The target is methylmalonyl-CoA epimerase from Chloroflexota.

Target sequence: MGIEGLLKVGIAVKDLEEAKRLFGQVFGLASEGEDTYEPLSMRYSLSSLGNMLLELIQPTGPEGPIARFIKNHGEGLQHICFTVSDIEEVMKQLKQQGIEFVPESPFELDAAFGRAKFAFARPRAFNGVIVEFVEVVRPAA

Starting nanobody binder, numbered sequentially along its chain: QVQLQESGGGLVQAGGSLRLSCAASGSNLGTYFVGWYRQAPGKQREFVAISFGGSRAYAGSVKGRFTISRDNAKNTVYLQMNSLEPEDTAVYYCNVASIYDDYWGQGTQVTVSA

This is the structural model for those sequences.
């Protein structure tokens, strides 16, 4: 089986503190965790929204995917992320349809929701939408 | 825009070591997935190693024998290959990729003789 659910939606913003205040005031969405992810030059805030996460993401410098997204498109919805049961099989099936991924093989790391494998589909395949796929290999306790 | 130059390949006896280098120019490697892939004659290109941030991952067939590293100041990525086996014979390719970019080197030949 392939797609298990929608894990999160990422929103690129220029000013994380201002965006957090707005979403908190308008929707009651409090920040439940924040961190900086230096490899991608980004800082982010997570809020629970039902059974999924809303991720507000600010660039921390002129490089990286969030900075490039804002330069090319302005602030807005940057990516969606699906959970999958077998990321290698999903990627194999989608590659057979001509869909390209980065990294080309899934990358495994520790995330807040457990040990996970991930890859991004290049947005050309999905009408310009960046789609992330995540398999949780070992859930957090 | 990014140009990749591999080096360090060659002929080596089984059990030996080689260190591959991939020098990048035209852009900073800091926000990219950086990795090594290889292709033996008549086979599909296969994953060897990848580095992203401070994290690294390896194909099962090379785990414990190969080490990927990077020197961001020199804009260079390395593959240290120890305990080489004839099955490691292939053209090795450096890859630098992001959601927007996908750059490949021209490859460097590694030949491991018995």
């Amino acid at each position: 089986m392939g797609i298990e659910g929608l894990l999160k939606v990422g929103i690129a913003v220029k000013d994380l503190e201002e965006a957090k205040r707005l979403f908190g005031q308008v929707f009651g969405l409090a920040s439940e965790g924040e961190d900086t992810y230096e490899p991608l030059s980004m800082r982010y805030s997570l809020s629970s929204l039902g059974n999924m996460l809303l991720e507000l993401i600010q660039p921390t410098g002129p490089e990286g995917p969030i900075a490039r997204f804002i330069k090319n498109h302005g602030e807005g919805l940057q990516h969606i992320c699906f959970t999958v049961s077998d990321i290698e099989e999903v990627m194999k099936q989608l590659k057979q349809q001509g869909i390209e991924f980065v990294p080309e093989s899934p990358f495994e790391l520790d995330a807040a929701f457990g040990r996970a494998k991930f890859a991004f589909a290049r947005p050309r395949a999905f009408n310009g939408v960046i789609v992330e796929f995540v398999e949780v290999v070992r859930p957090a306790a | 825009q990014v140009q990749l130059q591999e080096s360090g390949g060659g002929l080596v006896q089984a059990g030996g070591s080689l260190r591959l280098s991939c020098a990048a120019s035209g852009s900073n490697l800091g926000t990219y997935f950086v990795g090594w892939y290889r292709q033996a004659p008549g086979k599909q290109r296969e994953f060897v190693a990848i580095s992203f941030g401070g994290s690294r991952a390896y194909a099962g067939s090379v785990k414990g024998r190969f080490t990927i590293s990077r020197d961001n100041a020199k804009n260079t990525v390395y593959l240290q290959m120890n305990s080489l086996e004839p099955e490691d014979t292939a053209v090795y390719y450096c890859n630098v990729a992001s959601i927007y970019d996908d750059y490949w080197g021209q490859g460097t030949q590694v030949t491991v003789s018995a």

Every structure and outcome here is a computed prediction, plausible but untested by measurement.

The first round swaps Y to V at binder position 100, where the tyrosine rests against the target's R68. Is predicted binding weaker or stronger? Much weaker, so the starting design stays. The variant has no reliable placement on the target, but valine may be too small to replace the ring.

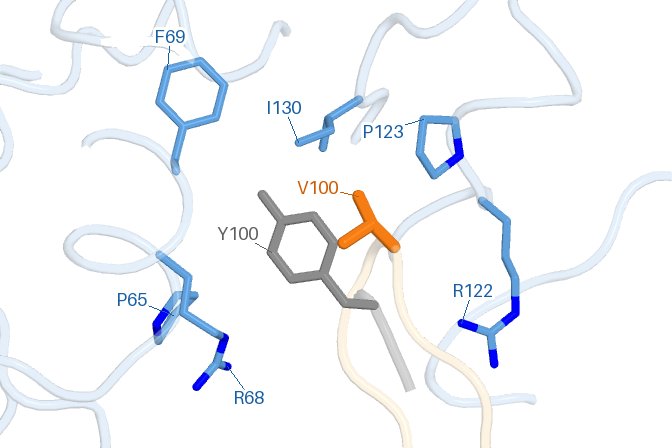
Y to V at position 100, with the old side chain gray, the new one orange and target residues, including R68 and P123, blue. The close-ups each come from a single predicted structure, whose polar contacts are dashed; a bond that most other predictions lack is treated as absent in the text.

Next come F to A at position 33, F to I at 52, G to R at 53 and S to T at 98. On the target, position 33 touches V102, P103, F107 and F118; 52 touches Y37, L40 and F107; 53 grazes P39; and the backbone of 98 hydrogen-bonds to R122. Is this variant predicted to be tighter or looser than the best design so far? Far looser, and it is dropped. Its position is uncertain, though losing two aromatic rings is a plausible cause.

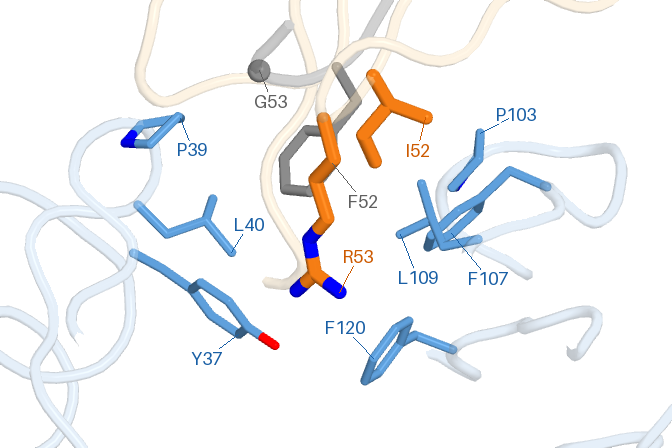
F to I at position 52 and G to R at 53, near target Y37, P39, L40 and F107.

Take A to R at position 57, I to V at 99 and Y to F at 100. The alanine touches target F107, the isoleucine target V102, F120, P123 and I130, and the tyrosine target R68. Is an improvement predicted? No, it is roughly equal and is not kept. The arginine bonds to the target backbone at S105 and P106, and the phenylalanine meets target P123 and I130. However, the valine covers less surface and binder D101 loses its salt bridge to target R68, so gains and losses may cancel.

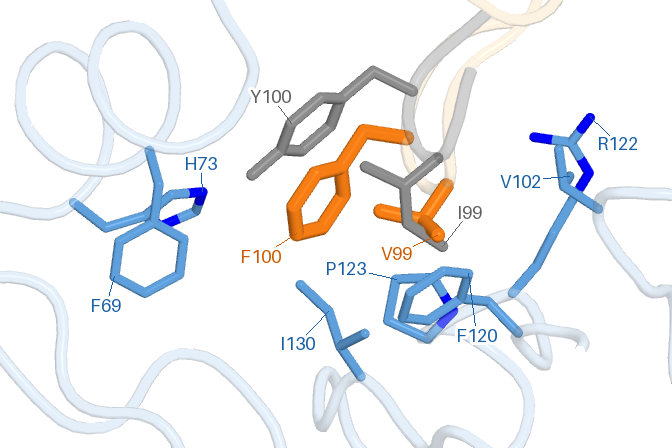
I to V at position 99 and Y to F at 100, near target F120, P123 and I130.

This round swaps F to L at position 33, I to M at 50, R to K at 56 and D to L at 101. Positions 33 and 50 share target P103 and F107, 56 skims that same F107, and 101 pairs with target R68. What would you anticipate for binding? A predicted decline, so the start stands. Positions 33, 50 and 56 all lose touch with target F107, and the salt bridge disappears. Uncovering that hydrophobic ring probably contributes.

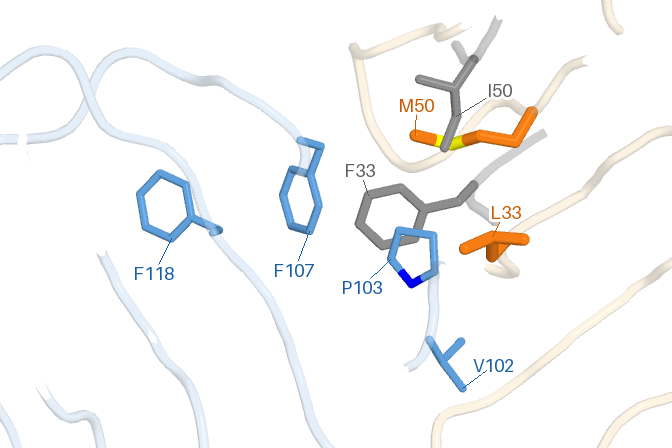
F to L at position 33 and I to M at 50, near target V102, P103, F107 and F118.

Consider T to E at position 31, F to L at 33 and A to K at 57. The threonine lies against target G64, and the other two touch target F107. Is it true that these swaps would impair recognition? True, as modelled, and they are discarded. The glutamate sits near the target's E63, where like charges may repel. The leucine again misses target F107 and F118, which the lysine's new bond to the backbone of target P106 seems unable to offset.

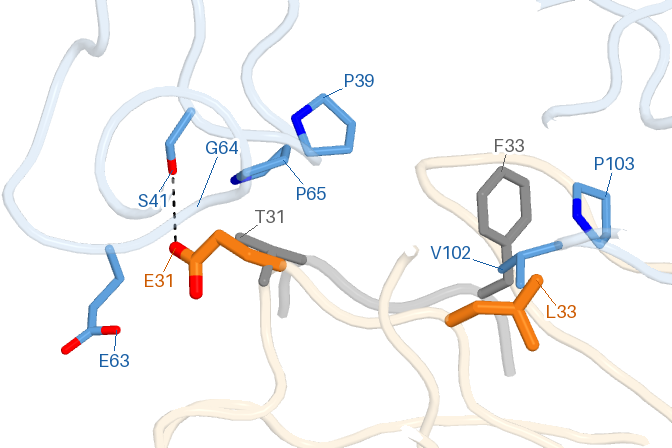
T to E at position 31 and F to L at 33, near target E63, G64, V102 and P103.

A single swap, A to Q at position 57, replaces an alanine that touches target F107. Is the variant expected to bind worse? No, better, and it becomes the best design so far. Glutamine keeps that contact, reaches target E108 and hydrogen-bonds to its backbone. A neutral amide on a longer side chain appears well suited to this stretch of strand.

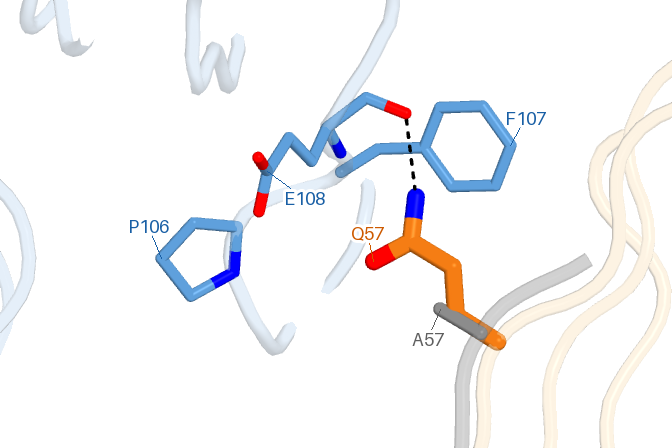
A to Q at position 57, near target P106, F107 and E108.

Now try S to V at position 55, D to W at 101 and D to W at 102. The serine touches target F107, aspartate 101 pairs with target R68, and aspartate 102 lies near the like-charged target E104. Weaker or stronger? Predicted binding is much weaker, and none is kept. No dependable complex emerges, but bulky rings may be poor substitutes for acids near the target's R68 and R122.

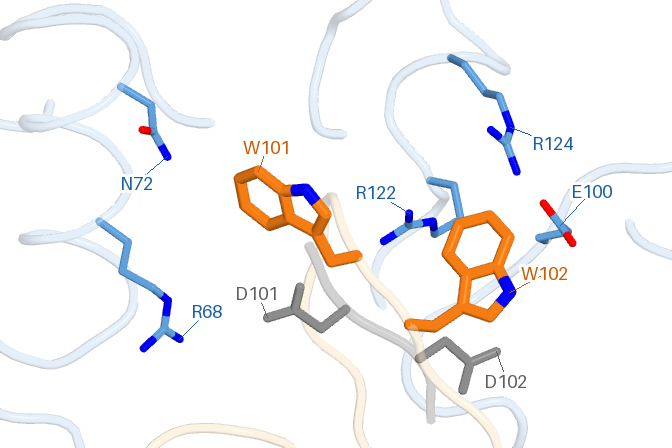
D to W at positions 101 and 102, near target R68, R122 and R124.

The next swaps are G to R at position 30, F to M at 52 and S to K at 55. The glycine only brushes target P39, the phenylalanine meets target Y37, P39, L40 and F107, and the serine meets target F107. Is the modelled binding tighter or looser? Tighter, and all three carry forward. The arginine hydrogen-bonds to the target's S41 and E38 backbone and forms a salt bridge with its E63. The methionine retains target L40 and F107, while the lysine adds target L109 despite lying near target R115. The arginine's new links may help, though this round cannot apportion credit.

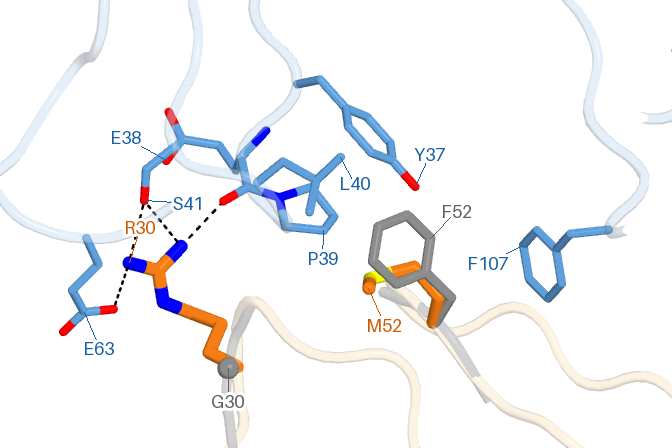
F to M at position 52 and G to R at 30, near target E38, L40, S41, E63 and F107.

Then come F to W at position 33, M to F at 52, S to D at 98 and I to V at 99. On the target, 33 covers V102, P103, F107 and F118; 52 touches L40 and F107; 98 bonds through its backbone to R122; and 99 touches F120, P123 and I130. Is this predicted to improve on the best design so far? Yes, and all four are adopted. The aspartate adds a salt bridge to target R68, both rings keep their predecessors' partners, and the valine gives up target P123. Binder T31 also gains hydrogen bonds to target G64 and R68. Charge pairing and a broader ring at 33 are plausible contributors.

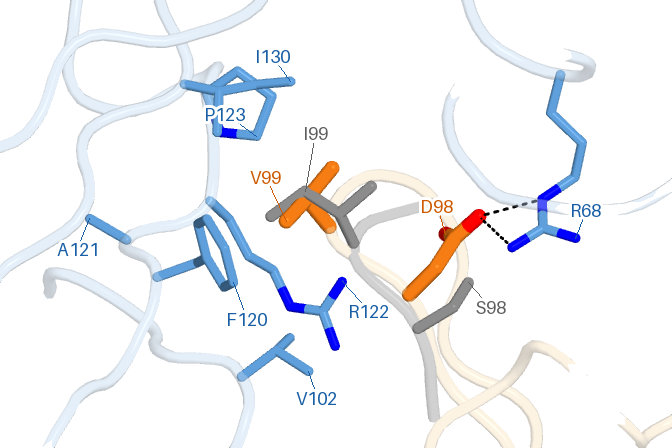
I to V at position 99 and S to D at 98, near target R68, F120, R122 and I130.

Suppose the swaps are T to K at position 31, K to F at 55, A to K at 97 and D to F at 98. Positions 31 and 98 both bond to target R68, 55 rests on target F107, and 97 just reaches target V102 and R122. What outcome would you anticipate? A steep decline in predicted binding, so they are set aside. The variant cannot be placed with confidence, but removing an acid and adding lysines near the target's arginines probably mismatches the charges.

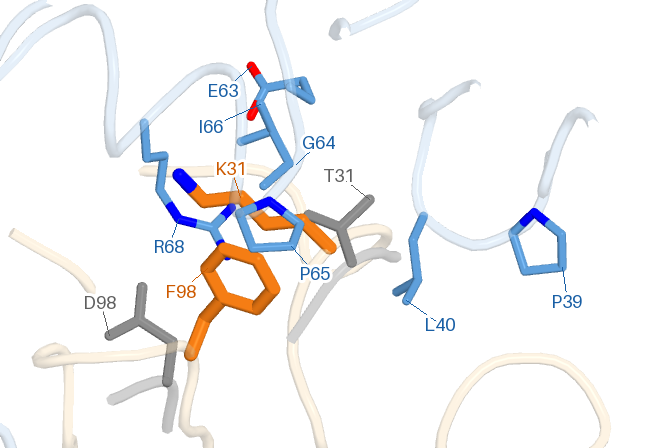
T to K at position 31 and D to F at 98, overlaid on the earlier design's pose near target G64 and R68.

Another round makes R to G at position 30, W to F at 33, Q to R at 57 and D to N at 98. On the target, 30 bonds to E38, P39 and S41; 33 covers the patch around F107; 57 bonds to the P106 and E108 backbone; and 98 pairs with R68. Recognition would suffer: true? True, and severely in the prediction, so nothing changes. The hydrogen bonds from 30, the bond to target E108 and the salt bridge from 98 all vanish. Since the ring at 33 keeps its partners, these polar losses seem the likelier explanation.

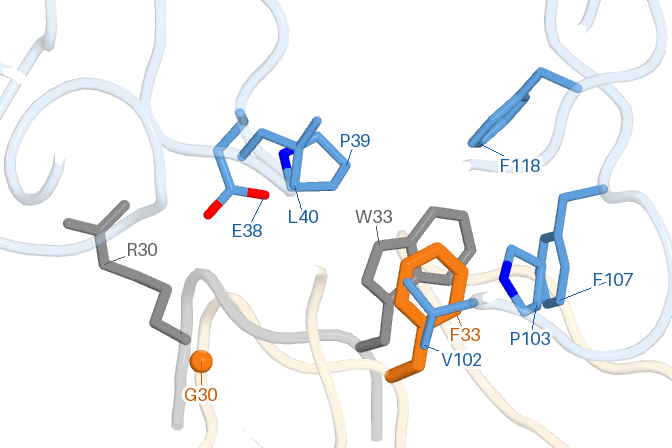
W to F at position 33 and R to G at 30, near target E38, P39, F107 and F118.

With N to S at position 28, the binder gives up an asparagine that leans on target E63. Is it expected to bind worse? No, about equally, and the asparagine stays. Serine hardly reaches that glutamate, but binder R30 forms a salt bridge with it and binder T31 touches it. The original contact may be minor, or its neighbours may compensate.

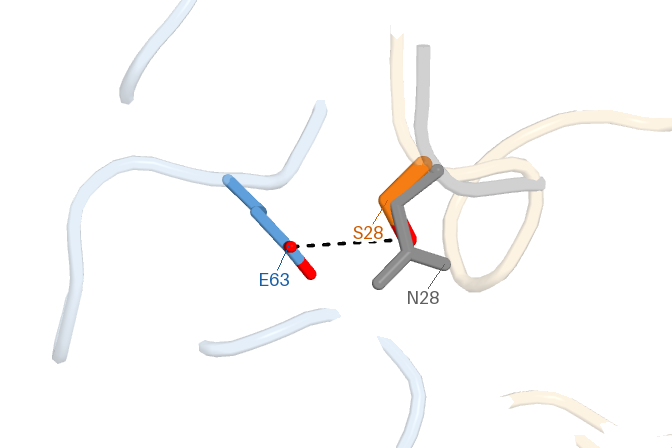
N to S at position 28, near target E63.

Now take W to F at position 33, Q to D at 57 and D to N at 98. The tryptophan covers the patch around target F107, the glutamine bonds to the backbone of target P106 and E108, and the aspartate pairs with target R68. Weaker or stronger? Much weaker by prediction, and the swaps are dropped. The ring at 33 keeps its partners, but 57 loses its hydrogen bonds and 98 its salt bridge. Binder R30 is present this time and pairs with target E38 and E63, which apparently cannot make up the difference.

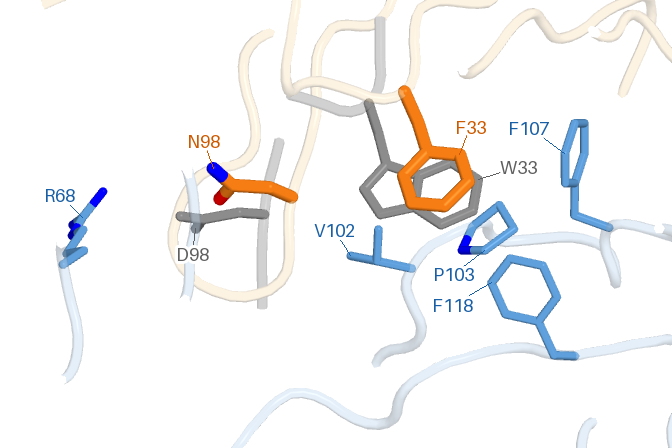
W to F at position 33 and D to N at 98, near target R68, F107 and F118.

The swap K to S at position 55 shortens a side chain lying against target F107. Is the variant tighter or looser than the best design so far? It is predicted to be looser, so lysine remains. Serine touches the same ring, and the contacts do not explain the drop. Lysine's longer chain or its charge might matter.

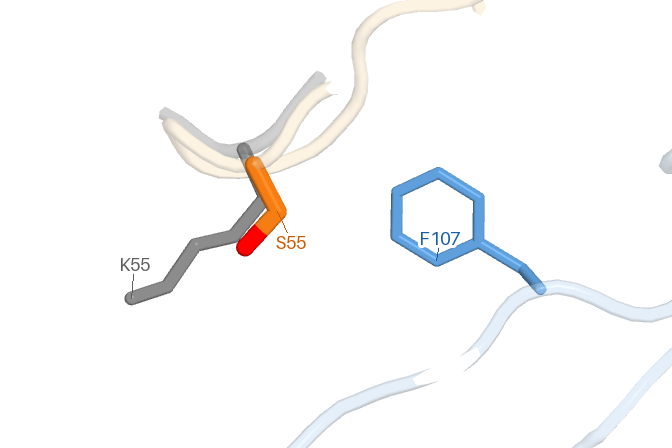
K to S at position 55, near target F107.

Consider T to W at position 31, Y to Q at 32 and V to L at 99. The threonine hydrogen-bonds to target G64 and R68, the tyrosine lies against that arginine, and the valine touches target F120 and I130. Is an improvement predicted? No, a step backward, and it is not kept. The tryptophan and leucine touch more of the target, but 31 loses its hydrogen bonds, 32 has no lasting contact, and binder Y100 leaves target H73. Added bulk seems a poor trade for those interactions.

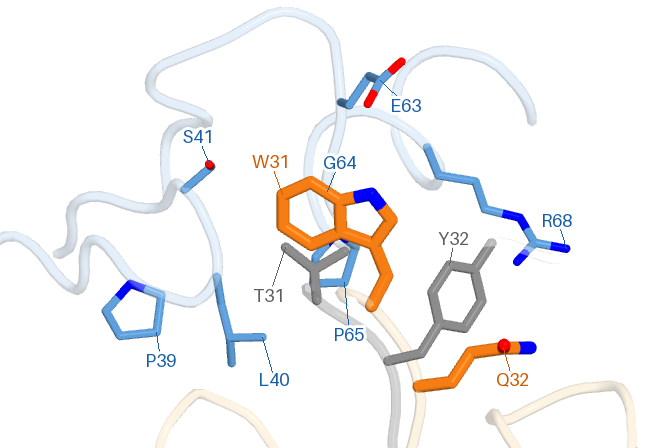
T to W at position 31 and Y to Q at 32, near target L40, E63, G64 and R68.

Try R to K at position 30, F to L at 52 and V to I at 99. The arginine bonds to target E38, P39 and S41, the phenylalanine meets target L40 and F107, and the valine meets target F120 and I130. What would you anticipate? A large predicted decline, leaving the best design so far in place. The leucine and isoleucine gain neighbours, but the lysine merely grazes target P39, and binder G53 loses its backbone bond to target Y37. Positive charge alone may not replace arginine's branched hydrogen-bonding group, although that swap is not isolated.

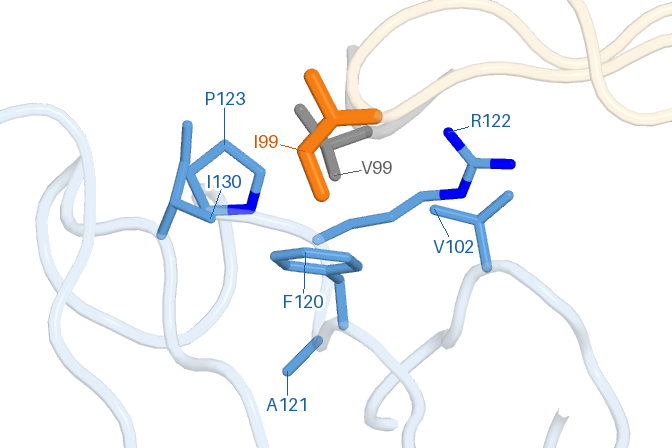
V to I at position 99, near target V102, F120, P123 and I130.

This round swaps R to G at position 30, W to F at 33, Q to A at 57 and D to S at 98. In order, the outgoing residues engage the target's E38, P39 and S41, its F107 patch, its P106 and E108 backbone, and its R68. Is it true that recognition would be impaired? True, predicted recognition falls sharply, and the variant is discarded. Positions 30 and 57 lose their hydrogen bonds, 33 slips off target F107, and 98 loses its salt bridge. Binder D101 pairs with target R68 instead, seemingly too little to cover the combined loss.

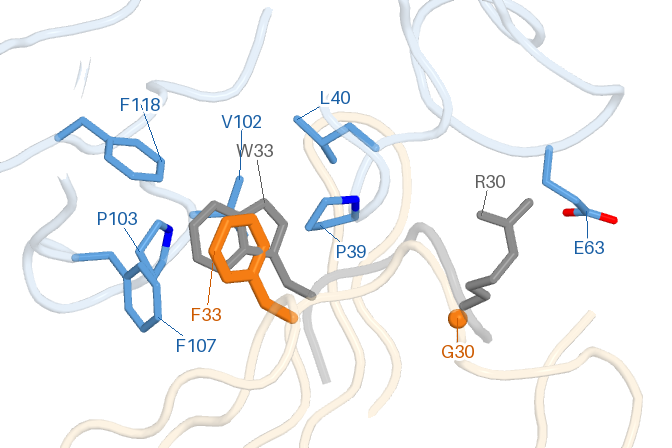
W to F at position 33 and R to G at 30, near target P39, V102, F107 and F118.

The best design overall comes from the ninth round and is predicted to bind far better than the start. It carries G to R at position 30, F to W at 33, S to K at 55, A to Q at 57, S to D at 98 and I to V at 99.

Final sequence: QVQLQESGGGLVQAGGSLRLSCAASGSNLRTYWVGWYRQAPGKQREFVAISFGGKRQYAGSVKGRFTISRDNAKNTVYLQMNSLEPEDTAVYYCNVADVYDDYWGQGTQVTVSA

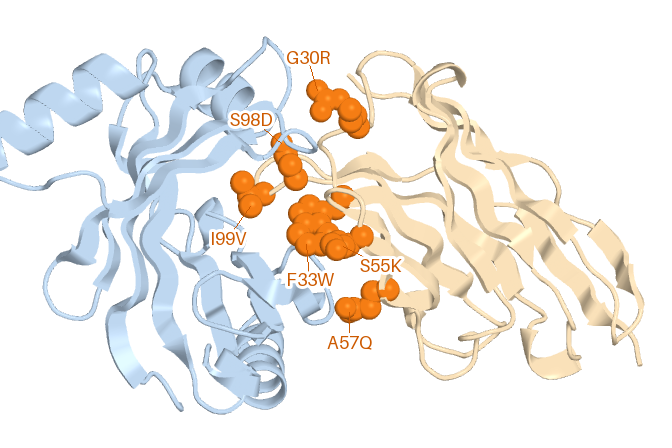
The whole final complex, with the target pale blue, the binder pale orange and side chains that differ from the start as orange spheres.

The predictions favor aromatic cover for this target's hydrophobic surfaces. Binder W33 lies on target V102, P103, F107 and F118, binder F52 on target L40 and F107, and binder Y100 on target F69, H73, P123 and I130. Methionine at 52 and phenylalanine at 100 also appear tolerable, and a branched hydrophobic residue at 99 suits target F120 and I130.

Around that core, they favor glutamine at 57 for the target backbone beside F107 and lysine at 55, both supported by single swaps. With evidence only from combined swaps, they also favor arginine at 30 for target E38, P39 and S41, and threonine at 31 and aspartate at 98 for target R68. The binder's D101 and D102 engage target R122, while position 28 looks more forgiving.

The predictions argue against small or aliphatic replacements at 33 and 100, an acid at 31 beside target E63, and trading the binder's acids or hydrogen-bonding side chains for bulk near the target's arginines.